A helix-borne tyrosine, flanked by small hydrophobic side chains and acidic groups, marks the binding site on the target, a STAS domain-containing protein from Pseudonocardia. All structures and binding effects described here are computed predictions, not experimental findings.

Target sequence: MGADADGDEWAPCGRGSLVRVVHLRPAVPVVHVQGRLDHTTAPAVQKFVLEVLATSPWAVVLDLRALTDLAPDAVPALVELAYVAGDADIGLYLVTTDPVVAHVLAAASVHRLFEIHPDIDSALRTMGQPQ

Starting binder: SPRISPERRRLIREHRRIMEELSAIINEARARGRVVETPEQARAVLRENGVVLPESMRIYITPEGKFYALGLLQ

The 74-residue minibinder lays its first helix against that tyrosine, target Tyr83, while its strands cover target Pro76. Each variant mutates the incumbent, the best binder so far.

R9N+L73P replaces an arginine salt-bridged to target Asp89 and a loop leucine grazing target Ser109. The modeled complex suggests tighter binding, and the variant becomes the incumbent. Binder Asn9 hydrogen-bonds to the target Gly86 backbone, binder Pro73 makes no lasting contact, and binder Ile4 now engages target Asp89, which may offset the lost bridge.

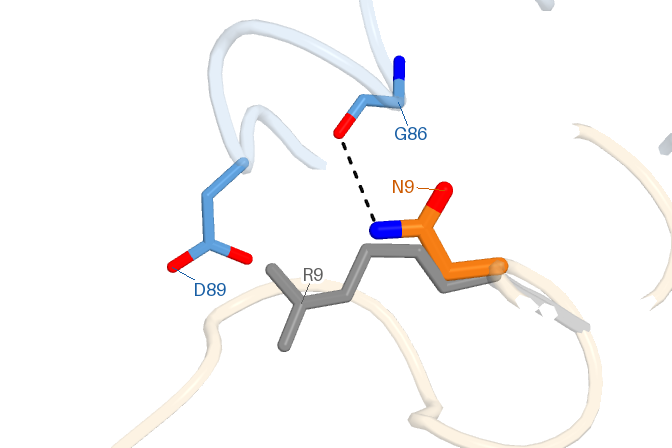
R9N beside target Gly86 and Asp89, with the old side chain gray, the new one orange and target residues blue. In every panel, a dashed line is a polar contact in that particular model; the text goes by what most predictions agree on, which may be fewer bonds.

S23A+L70F changes a noncontacting helix serine and a strand leucine resting on target Val75, Pro76 and Ala108. Computed scoring places it below the incumbent. Binder Phe70 loses target Val75, so a rigid ring may fit this patch less well.

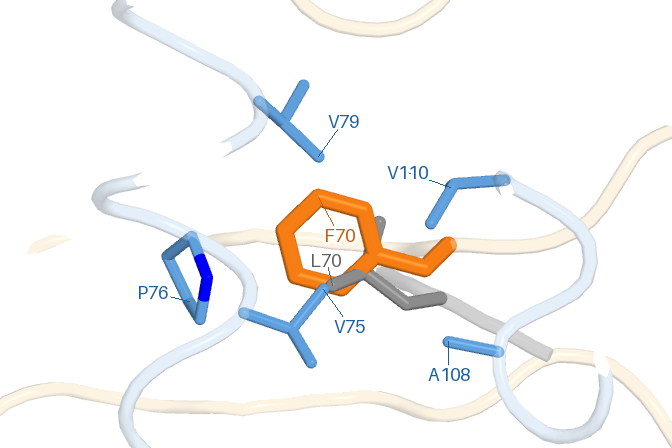
L70F near target Val75, Pro76 and Ala108.

I12F+L72M alters a helix isoleucine nestled among target Ala82, Tyr83 and Leu113, and a loop leucine touching target Ser109. The change is predicted to be strongly affinity-reducing. No reliable binding arrangement emerges, possibly because phenylalanine overfills the isoleucine's hydrophobic niche.

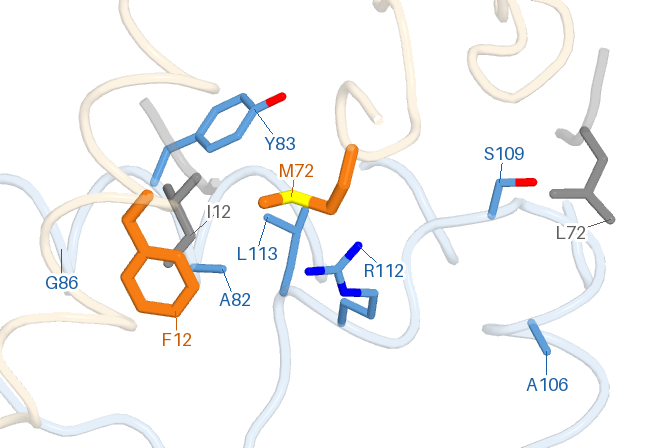
I12F+L72M with target Ala82, Tyr83, Ser109 and Leu113.

R3L+G71F involves two loops: the arginine contacts target Pro57, Trp58 and Asp89, and the glycine shares a backbone hydrogen bond with target Ala108. Modeling suggests looser binding than the incumbent's. Binder Leu3 shifts to target Tyr93 and Met127, and binder Phe71 forfeits the backbone bond; either disturbance could be responsible.

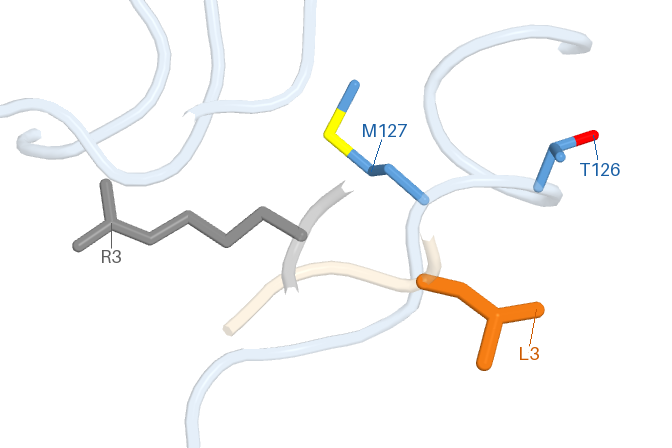
R3L near target Thr126 and Met127, with the old binder overlaid on the new pose.

In R8I+M19R, the helix arginine pairs with target Glu115 and bonds to the target backbone at Arg112 and Phe114, while the methionine skims target Tyr83. The prediction falls below the incumbent. Binder Ile8 keeps only nonpolar contact, a loss apparently not repaid by a bridge from binder Arg19 to target Glu80.

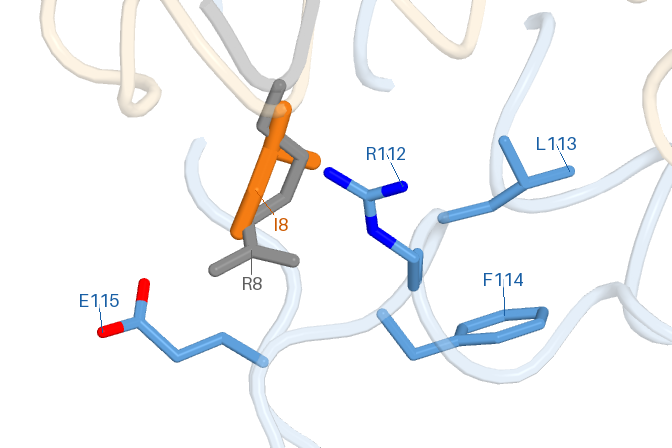
R8I beside target Arg112 through Glu115.

I12F+Y68A changes the isoleucine between target Tyr83 and Leu113, plus a strand tyrosine that covers target Pro76 and hydrogen-bonds to target Glu80. Predicted affinity drops sharply, and the binder cannot be placed reliably. Crowding by binder Phe12 is again plausible, though that mutation is not tested alone.

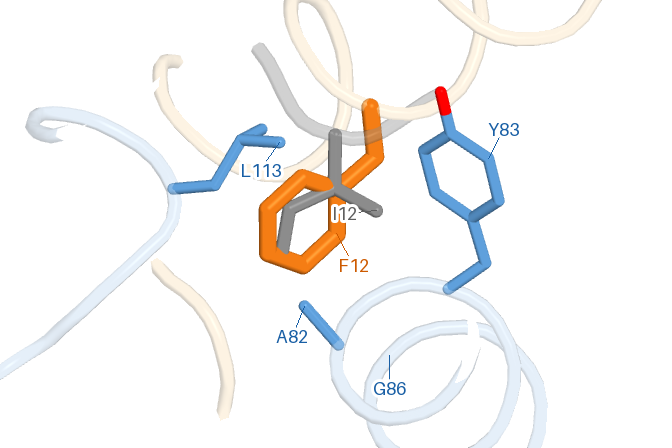
I12F among target Ala82, Tyr83, Gly86 and Leu113.

R16E+L70Y replaces a helix arginine lying against target Tyr83 and the leucine on target Val75, Pro76 and Ala108. The modeled complex suggests weaker binding. Both new residues keep those partners, so the contacts offer no clear explanation, although glutamate may be unwelcome on this acidic surface.

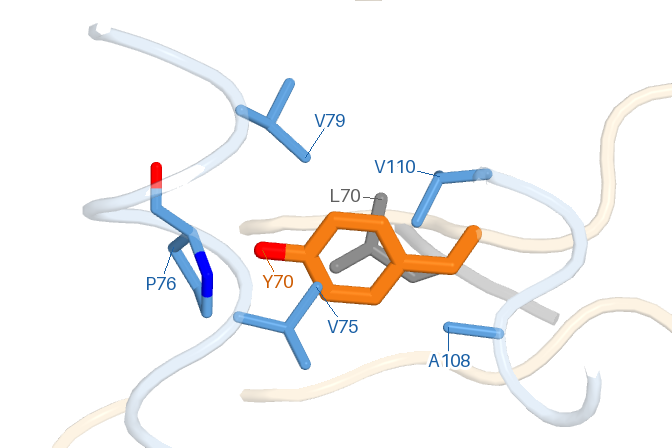
L70Y near target Val75, Pro76 and Ala108.

K66R+Y68E alters two strand residues that engage target Glu80, the tyrosine also covering target Pro76. Computed scoring puts it below the incumbent. Binder Arg66 finds no stable partner and binder Glu68 scarcely reaches the proline, suggesting lost ring packing and repulsion from target Glu80.

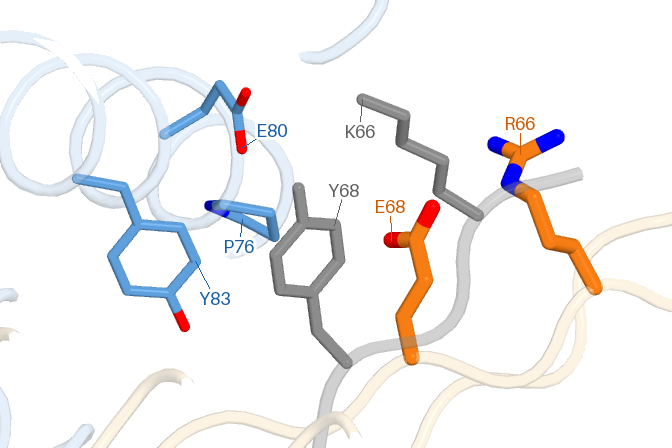
K66R+Y68E with target Pro76, Glu80 and Tyr83.

M19N+Y60I exchanges the methionine skimming target Tyr83 and a strand tyrosine spanning target Pro72, Asp73 and Pro76. It is predicted to enhance affinity and becomes the incumbent. Binder Asn19 hydrogen-bonds to target Tyr83, and binder Arg58 to the target Ala107 backbone. These gains may outweigh the sparse contact of binder Ile60.

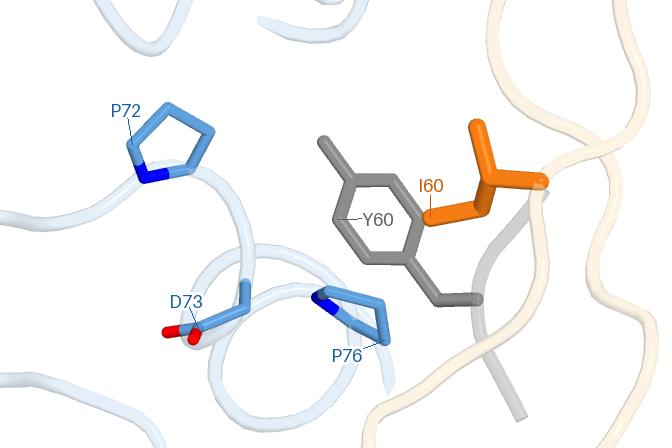
Y60I beside target Pro72, Asp73 and Pro76.

V52P+K66R changes a loop valine and the strand lysine, neither of which holds the target in this incumbent. Modeling suggests tighter binding, and both mutations are kept. Binder Arg66 now forms a salt bridge with target Glu80. Its absence in K66R+Y68E suggests that the bridge depends on its neighbors. Binder Pro52 stays off the interface but might stiffen its loop.

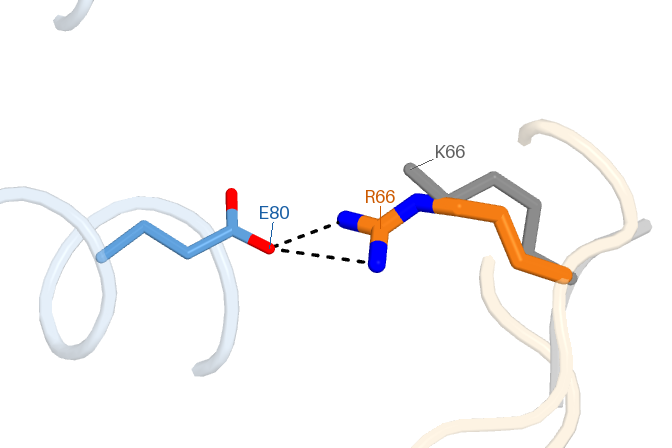
K66R with target Glu80.

R8E+Y68D replaces the arginine paired with target Glu115 and the tyrosine now touching target Pro76, Glu80 and Tyr83. The prediction lies far below the incumbent, with no dependable bound structure. Both mutations put acids near target glutamates, making repulsion a likely cause.

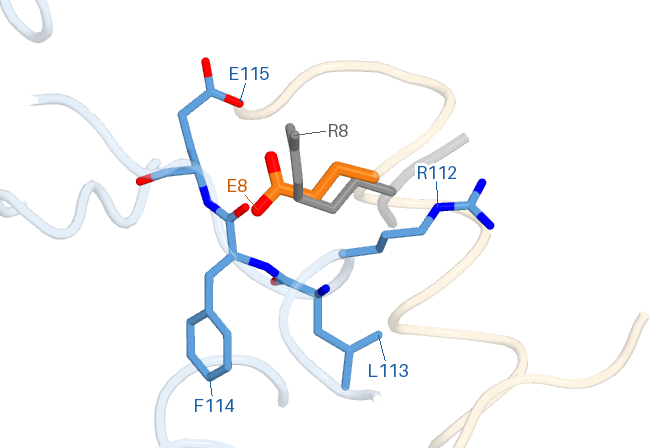
R8E beside target Arg112 through Glu115.

R3H+N9T changes an arginine engaging target Trp58, Asp89 and Tyr93, and an asparagine now only brushing target Gly86. It is predicted to be roughly affinity-neutral, and the incumbent stays. Binder His3 loses the salt bridge but retains target Trp58 and Tyr93, which may suffice. Binder Thr9 makes no persistent contact.

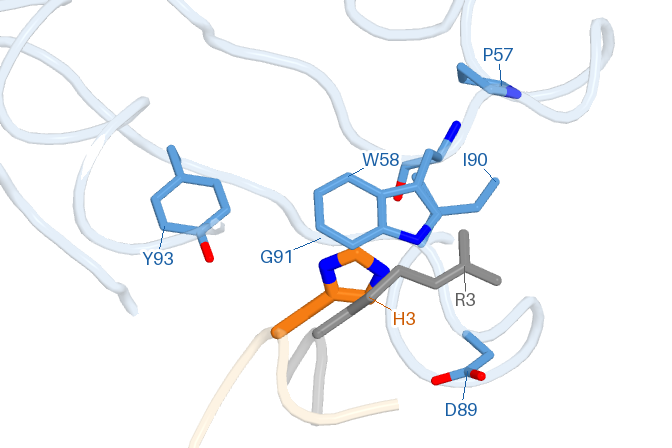
R3H near target Trp58, Asp89, Gly91 and Tyr93.

N9H+H15L alters the same asparagine and a helix histidine that hydrogen-bonds to target Tyr83 and leans on target Leu113. The modeled complex suggests much looser binding. Although binder His9 bonds to the target Gly86 backbone, binder Leu15 keeps only nonpolar contact with the tyrosine, probably the costlier change.

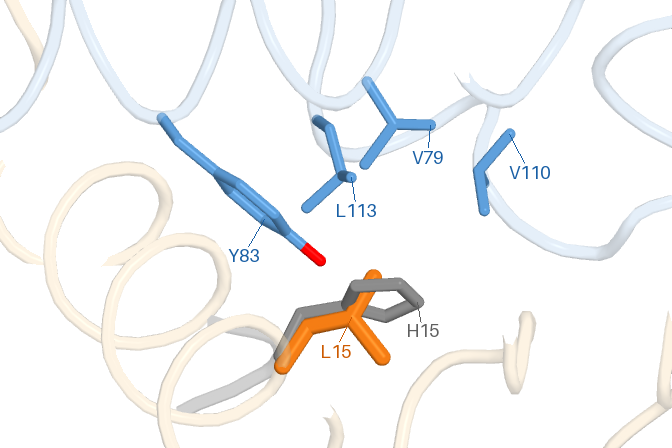
H15L among target Val79, Tyr83, Val110 and Leu113.

I4R+R8Y replaces a loop isoleucine against target Gly86 and Ile90, and the arginine gripping target Leu113 through Glu115. Computed scoring ranks it below the incumbent. Binder Arg4 disengages and binder Tyr8 holds only target Leu113, so lost packing and charge pairing may both contribute.

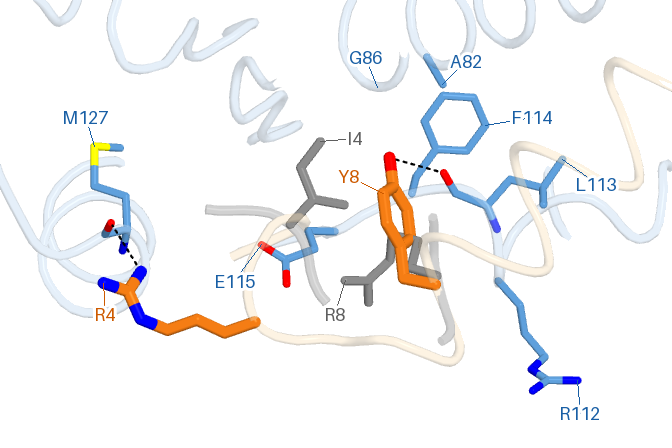
I4R+R8Y with target Gly86, Leu113, Phe114 and Glu115.

R16K+R58Y changes helix and strand arginines bonded to the target backbone at Tyr83 and Ala107, respectively. It is predicted to reduce affinity greatly. Binder Lys16 trades its bond for a bridge to target Asp87, while binder Tyr58 bonds to target Ala107 and Ala108. Contacts lost elsewhere, with target Asp73, Pro76 and Asp89, hint at poorer overall seating.

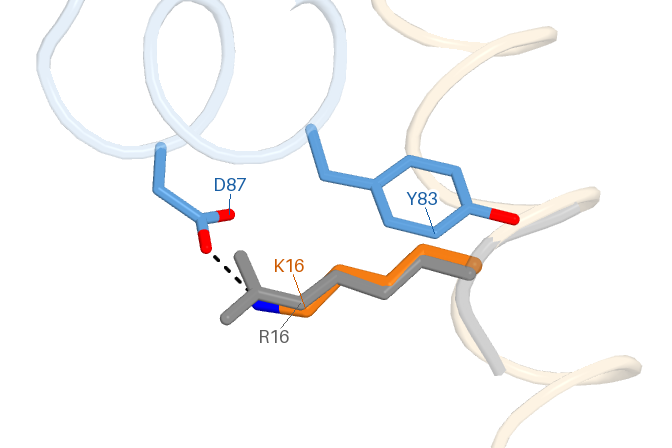
R16K beside target Tyr83 and Asp87.

L11A+R16K shortens a helix leucine resting on target Arg112 and again replaces the arginine at target Tyr83. Modeling suggests looser binding. Binder Ala11 merely grazes target Leu113, and the bridge from binder Lys16 to target Asp87 seems not to repay the lost packing and backbone bond.

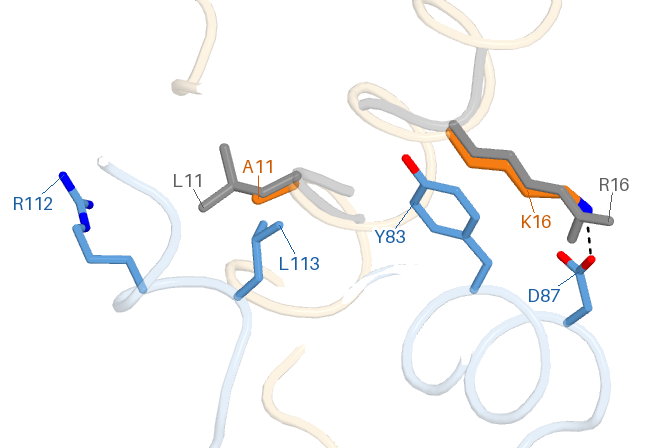
L11A+R16K with target Tyr83, Asp87, Arg112 and Leu113.

N9V+R13K changes the asparagine brushing target Gly86 and a helix arginine with no regular partner. The prediction places it far below the incumbent. Neither new residue engages the target, so direct contacts do not explain the drop, though binder Arg16, Asn19 and Arg58 lose their hydrogen bonds to the target.

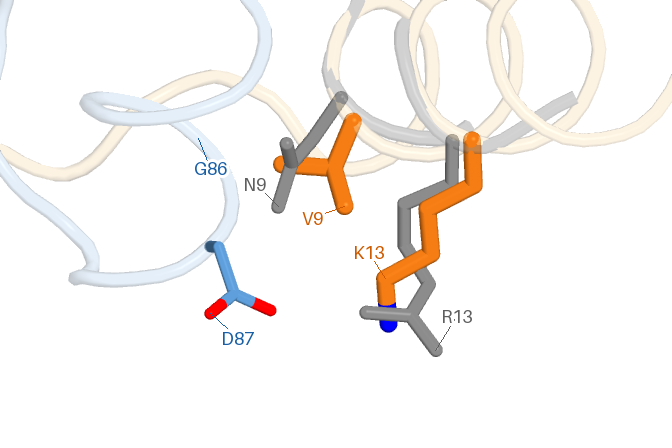
N9V+R13K near target Gly86 and Asp87.

The best design overall carries R9N+M19N+V52P+Y60I+K66R+L73P. It is predicted to bind far better than the start, through a confidently modeled interface.

Final binder: SPRISPERNRLIREHRRINEELSAIINEARARGRVVETPEQARAVLRENGVPLPESMRIIITPEGRFYALGLPQ

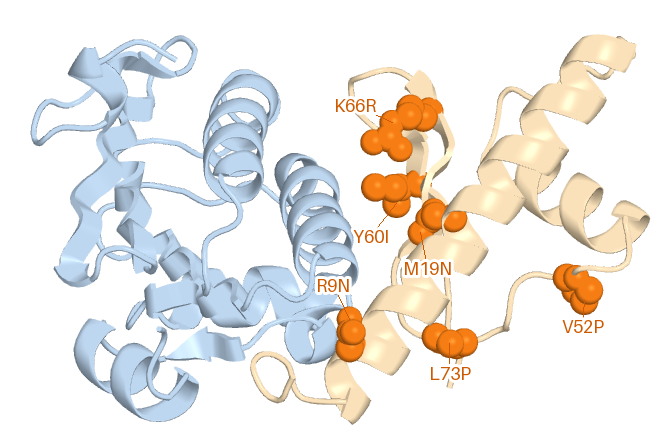
The final complex, with the target pale blue, the binder pale orange and side chains that differ from the start as orange spheres.

The predictions favor a binder helix that surrounds target Tyr83 with a compact hydrophobe, Ile12, and the hydrogen-bonding His15, Arg16 and Asn19. On the same helix, binder Arg8 supplies a long cation for target Glu115 and the adjacent backbone, and binder Leu11 supplies aliphatic bulk against target Arg112. On the strands, the preferred arrangement is an aromatic Tyr68 over target Pro76, Arg66 paired with target Glu80, and Arg58 reaching the target Ala107 backbone. In the binder loops, hydrophobic Ile4 meets target Ile90 and small Gly71 bonds to the target Ala108 backbone, while position 3 appears to accept arginine or histidine against target Trp58.

The predictions disfavor acids at binder positions 8, 16 and 68, aromatic rings at 8, 12, 58, 70 and 71, leucine at 15 and lysine at 16. A new salt bridge does not guarantee better predicted binding when existing contacts are sacrificed. Because every variant pairs two mutations, these preferences for single positions remain inferences.